Designing a minibinder against the sulfur carrier protein TusA

The binder covers a mostly helical surface of TusA, a sulfur carrier protein from Pseudomonas paraeruginosa. This surface runs from a loop bearing a cysteine and a proline, across a valine and a methionine, to a patch of phenylalanine and leucine side chains, with polar and charged residues alongside.

Target sequence: MTHPVDAILDATGLNCPEPVMMLHNKVRDLAPGGLLKVIATDPSTRRDIPKFCVFLGHELVEQQEEAGTYLYWIRKKAD

Starting binder, 70 residues: GNPSSAESEAELREILHLLIDILYENNGDRVSLRSALRIARRFARSYGSAFEGDLERFVERRVRELKAAR

Structure prediction before any mutation:
Amino acid sequence: MTHPVDAILDATGLNCPEPVMMLHNKVRDLAPGGLLKVIATDPSTRRDIPKFCVFLGHELVEQQEEAGTYLYWIRKKAD
Amino acid sequence: GNPSSAESEAELREILHLLIDILYENNGDRVSLRSALRIARRFARSYGSAFEGDLERFVERRVRELKAAR
């Protein structure tokens, strides 16, 4: 939870598939190796965001849950 | 540098494949082909004209594959 991040995506209140769609668009704007913090409330993201990282080759650095909020730290793959 | 048209289409196919999969995993019987197409079309627009294949056929094939796997 103490990672310095390059960007934050607020996906709270959004449901499948919106968090993953926004995540992809936000990651496209990052520099390679950039660190993104994602804040979500849809429990489906617990499965969907790790799948996103595996599919596209990004790194899921950390995943946490805080009272109905789900937090993800994703590092964009290096080119 | 900017991705080539071929690289953009390949990435679009991957993310669309993922999006259709998670739609069915999370919503099952409530996901219609029509809604899946609407989502796919909206997302493909963010890539401009990179997707040169028949998007509807691509989505239909994936939906059919997911239903057959049940």
């Amino acid at each position: 939870m103490t990672h310095p991040v390059d960007a934050i995506l607020d996906a709270t209140g959004l449901n499948c598939p919106e968090p993953v769609m926004m995540l992809h668009n936000k990651v496209r704007d990052l520099a390679p190796g950039g660190l993104l913090k994602v804040i979500a409330t849809d429990p489906s993201t617990r499965r969907d965001i790790p799948k996103f990282c595996v599919f596209l080759g990004h790194e899921l650095v950390e995943q946490q849950e805080e009272a109905g909020t789900y937090l993800y730290w994703i590092r964009k793959k290096a080119d | 540098g900017n991705p080539s048209s071929a690289e953009s289409e390949a990435e679009l196919r991957e993310i669309l494949h993922l999006l259709i999969d998670i739609l069915y995993e999370n919503n099952g019987d409530r996901v219609s082909l029509r809604s899946a197409l609407r989502i796919a079309r909206r997302f493909a627009r963010s890539y401009g004209s990179a997707f040169e294949g028949d998007l509807e056929r691509f989505v239909e094939r994936r939906v059919r594959e997911l239903k057959a796997a049940r």

All structures and binding effects here are computed by a model rather than measured. Each mutant is compared with the parent sequence, meaning the best design so far, and every replacement is in the binder. At the start, the binder's first helix lays I15, L18, L19, I22 and L23 against the target, while its second contributes I39, R42, F43 and Y47.

The first mutant is I39→L, in the second helix, where isoleucine rests against target P17 and M21. Predicted affinity is about the same, and the parent sequence stays. Leucine touches the same residues, so the two isomers seem to cover this spot equally well.

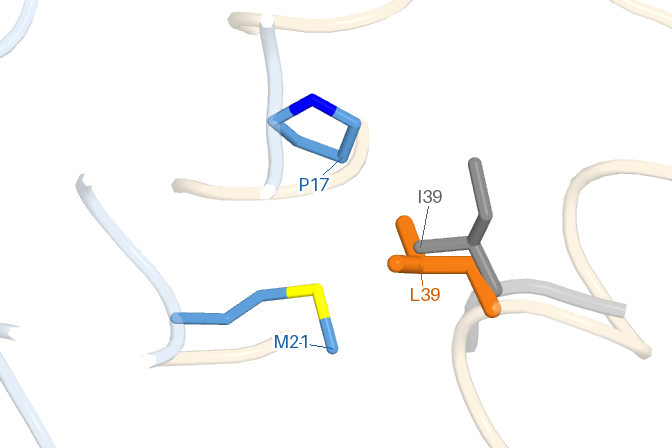
I39→L beside target P17 and M21, with the old side chain in gray, the new one in orange and target residues in blue. These views use one predicted model apiece and draw its polar contacts as dashes; the text counts only contacts that most of the models share.

A10→R changes a first-helix alanine that has no steady contact with the target. The predicted effect is neutral, and alanine remains. Arginine finds no lasting partner either, which probably explains why its charge adds nothing.

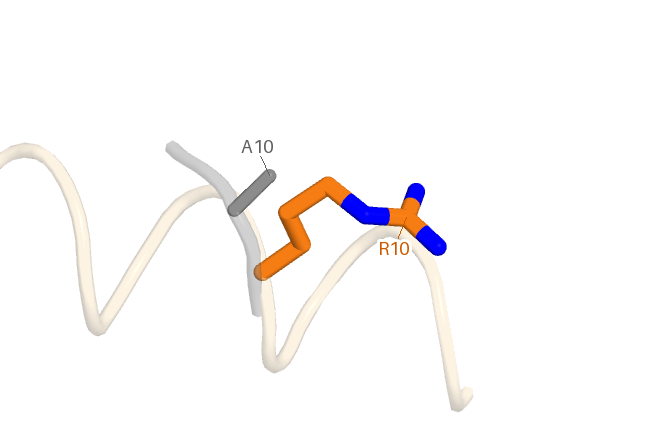
A10→R, with no target residue close enough to be drawn.

In I15→M, the original first-helix isoleucine touches target H24 and F52. Predicted affinity rises slightly, and M15 enters the parent sequence. Methionine keeps both neighbors and also reaches target L56, suggesting that a longer, unbranched chain extends farther into the hydrophobic patch.

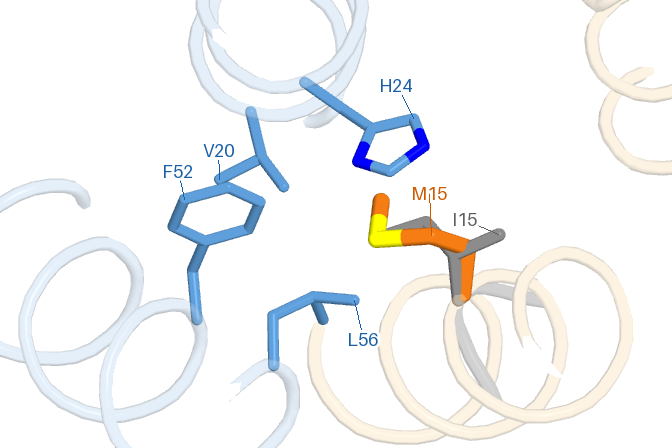
I15→M among target V20, H24, F52 and L56.

Y47→A removes a second-helix ring that lies against target H24 and R28 and hydrogen-bonds to that histidine. The mutant is about level by the score and is not kept. Alanine loses the ring's contacts, but its backbone hydrogen-bonds to target R28, perhaps in compensation. A side chain can look busy and still be dispensable.

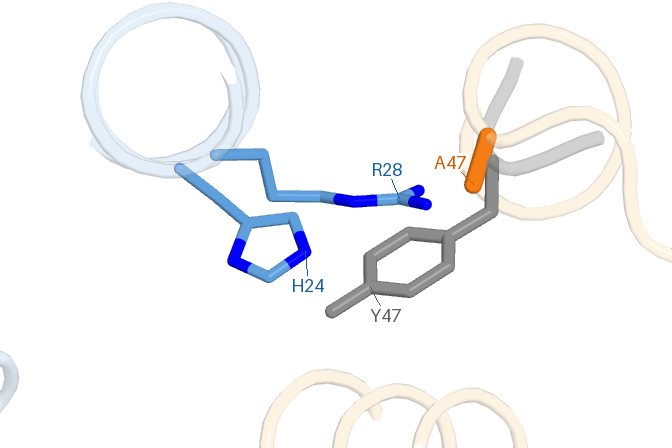
Y47→A near target H24 and R28.

E14→D shortens a first-helix glutamate that only grazes target F55. There is no clear change in predicted affinity, so glutamate stays. Aspartate grazes the same ring, and the length of this peripheral acid appears to matter little.

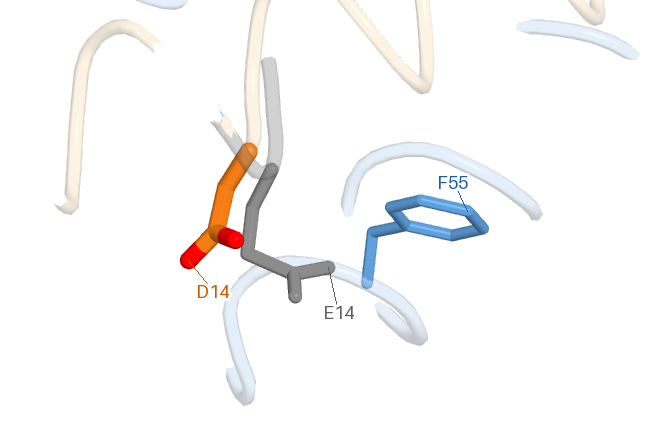
E14→D next to target F55.

With L18→F, the leucine being replaced sits in the first helix against target K51, F52 and F55. The predicted effect is slightly positive, and F18 is carried forward. Phenylalanine holds these contacts and adds target V20. Its broad ring plausibly fills the space between that valine and the aromatic patch more completely.

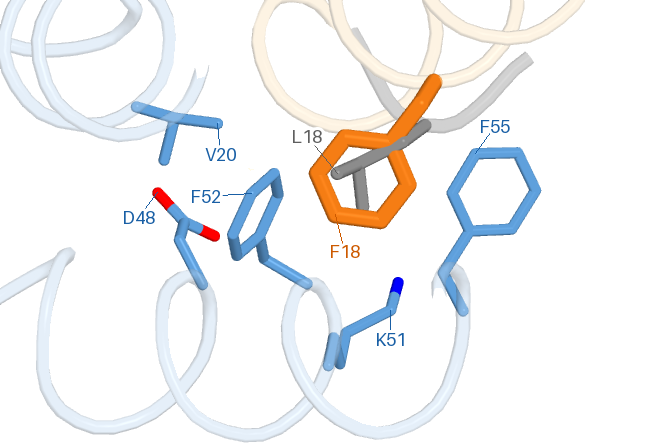
L18→F among target V20, D48, K51, F52 and F55.

I22→L + L23→M alters adjacent first-helix residues. Binder I22 touches target C16, P17, V20 and D48, whereas L23 only brushes target C16 and P17. The pair is computed to be favorable, and both join the parent sequence. L22 now meets target V20 and D48, M23 settles against target P17, and binder E11 gains a salt bridge to target R28. The new side chains may divide the surface more comfortably, but neither can be credited alone.

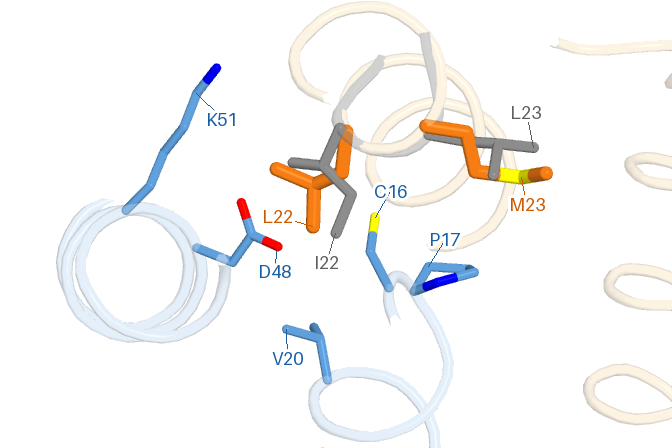
I22→L + L23→M with target C16, P17, V20, D48 and K51.

F18→L restores leucine where the ring contacts target V20, K51, F52 and F55. This mutant is probably inferior by the score, and F18 is retained. Leucine reaches only target F52 and F55, which fits the earlier inference that the larger side chain fills this space better.

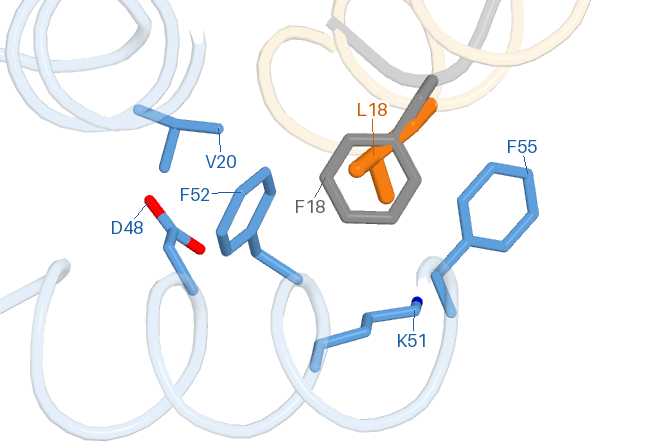
F18→L among target V20, D48, K51, F52 and F55.

S46→H replaces a second-helix serine that hydrogen-bonds to target N25. Predicted affinity falls, so serine stays. Histidine still touches that asparagine but makes no hydrogen bond to it, and its bulk seems a poor substitute for a well-placed hydroxyl.

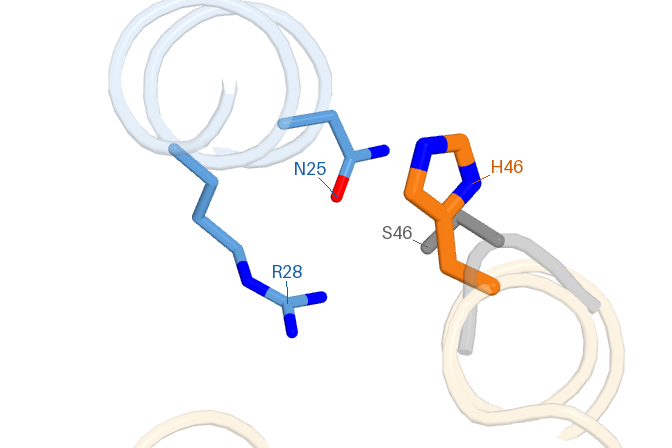
S46→H beside target N25 and R28.

In N26→R, the first-helix asparagine lies against target C16 and hydrogen-bonds to target D48. The replacement is computed to be unfavorable and is dropped. Arginine keeps the cysteine contact but bonds to target S44 instead. Although a positive charge near aspartate looks attractive, this long side chain probably overshoots the partner that the short amide reaches.

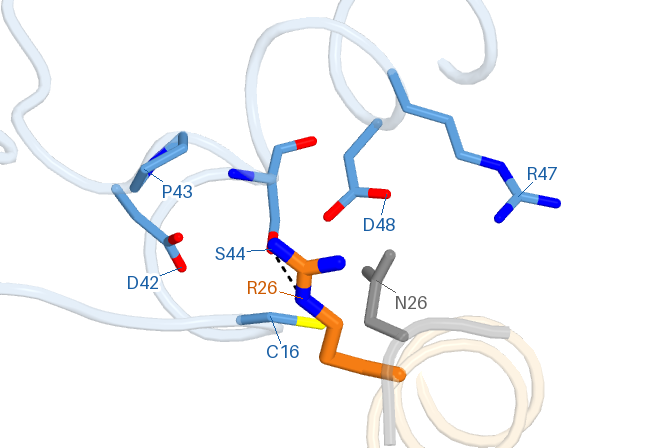
N26→R with nearby target residues, including C16, S44, R47 and D48.

I39→H returns to the isoleucine covering target P17 and M21. The mutant is superior by the score and becomes the parent sequence. Histidine preserves both contacts and adds target E18. Unlike leucine, its ring offers a flat face and a polar edge, which may suit this boundary between nonpolar and acidic surface.

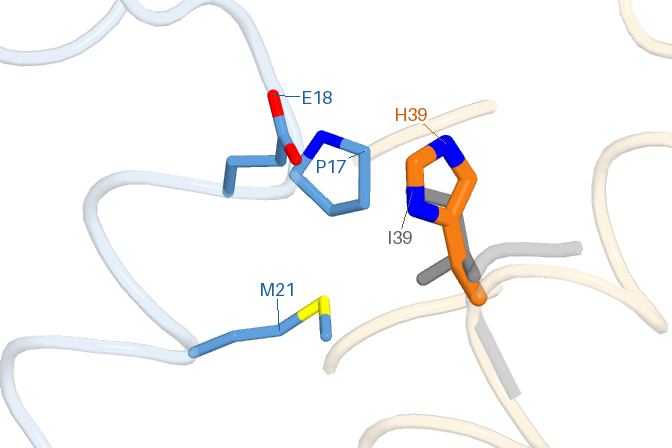
I39→H beside target P17, E18 and M21.

F51→Y adds a hydroxyl to a binder loop residue with no persistent target contact. The predicted effect is negative, and phenylalanine remains. Tyrosine does not engage the target either, so its own contacts do not explain the result. An indirect shift is possible, since binder M15 loses target F52 and F55, and binder E11 loses its hydrogen bond to target H24.

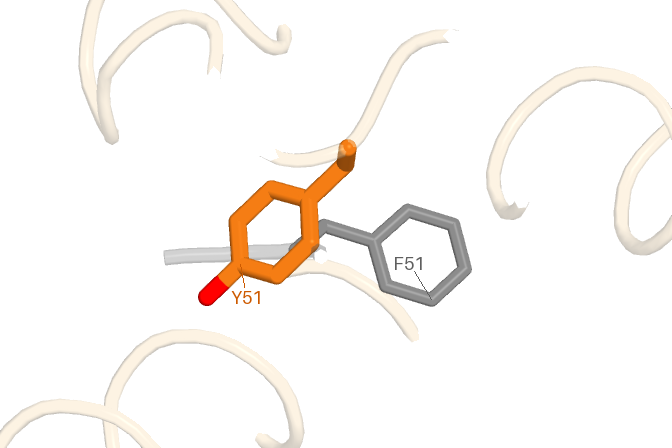
F51→Y, with no target residue near enough to show.

D29→P puts proline in place of a binder loop aspartate that has no regular partner on the target. Predicted affinity holds about steady, and the parent sequence is unchanged. Proline likewise stays out of the interface, and any stiffening of the loop brings no evident benefit.

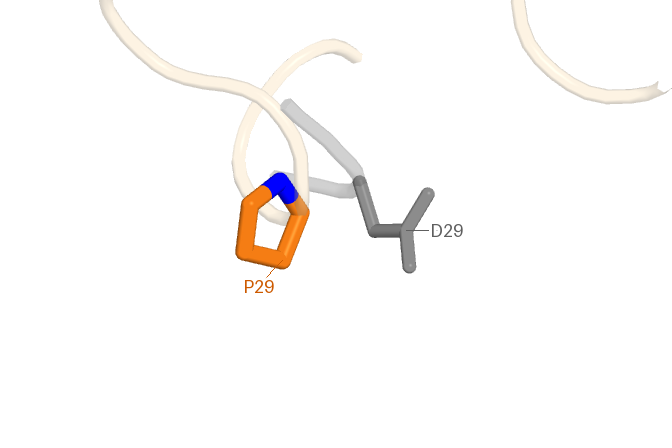
D29→P, with no target residue within drawing range.

L19→F + S46→Y changes both helices. Binder L19 contacts target V20 and M21, while S46 hydrogen-bonds to target N25 and, through its backbone, to target R28. Predicted affinity falls, and neither replacement is kept. F19 touches the same residues as leucine, whereas Y46 loses both hydrogen bonds and merely skims its former partners. That loss echoes S46→H and is a plausible cause, though the larger residue at position 19 could also contribute.

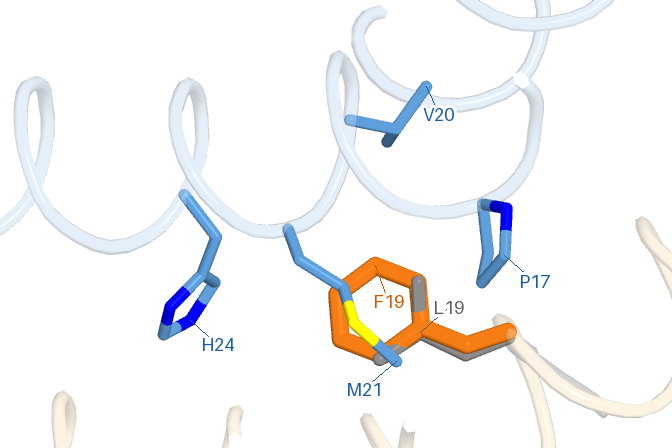
L19→F among target P17, V20, M21 and H24.

N27→Y + H39→Q replaces a first-helix asparagine lacking steady target contacts and the histidine that touches target P17, E18 and M21. Together they are computed to be about neutral and are not adopted. Y27 leans on target C16 and hydrogen-bonds to its backbone, while Q39 keeps the histidine's neighbors and hydrogen-bonds to target E18. Losses elsewhere may offset these gains, as binder R42 no longer rests on target M21, nor binder Y47 on target H24. The separate effects of the two replacements are unknown.

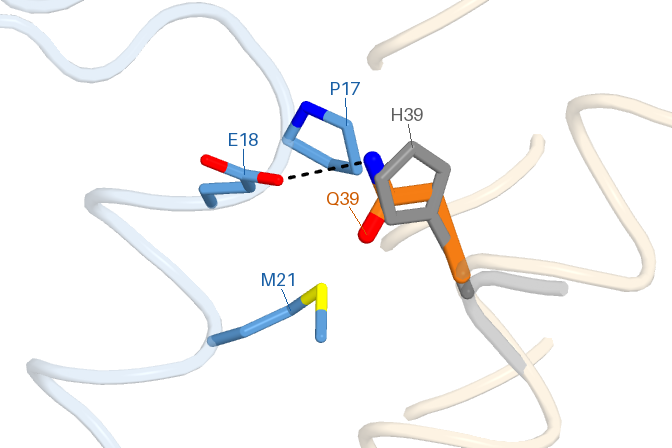
H39→Q beside target P17, E18 and M21.

The best design overall carries I15→M + L18→F + I22→L + L23→M + I39→H. It is far superior to the start by the score, and its interface is predicted with moderate confidence.

Final binder: GNPSSAESEAELREMLHFLIDLMYENNGDRVSLRSALRHARRFARSYGSAFEGDLERFVERRVRELKAAR

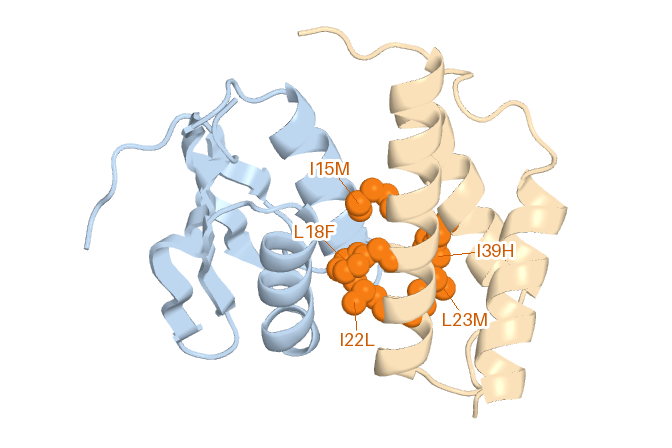
The final complex, with the target in pale blue, the binder in pale orange and side chains that differ from the start as orange spheres.

Against this target, the predictions favor a first helix with a continuous hydrophobic face. A flexible methionine at binder position 15 and an aromatic ring at 18 engage the patch around target F52 and F55. Binder L19 covers target V20 and M21, and the L22 and M23 pair extends the face to target P17. In the second helix, histidine is preferred over isoleucine at position 39, where nonpolar surface meets target E18.

Around this core, the predictions favor short hydrogen-bonding side chains: asparagine at binder position 26 for target D48, and serine at 46 for target N25. Modelled salt bridges also join binder E25 to target K51 and binder R42 to target E18, though no replacement tests them. Positions 10, 14, 29 and 47 of the binder tolerate the replacements tried. The changes to avoid are bulky residues at 26 or 46, tyrosine at loop position 51 and, probably, a return to leucine at 18.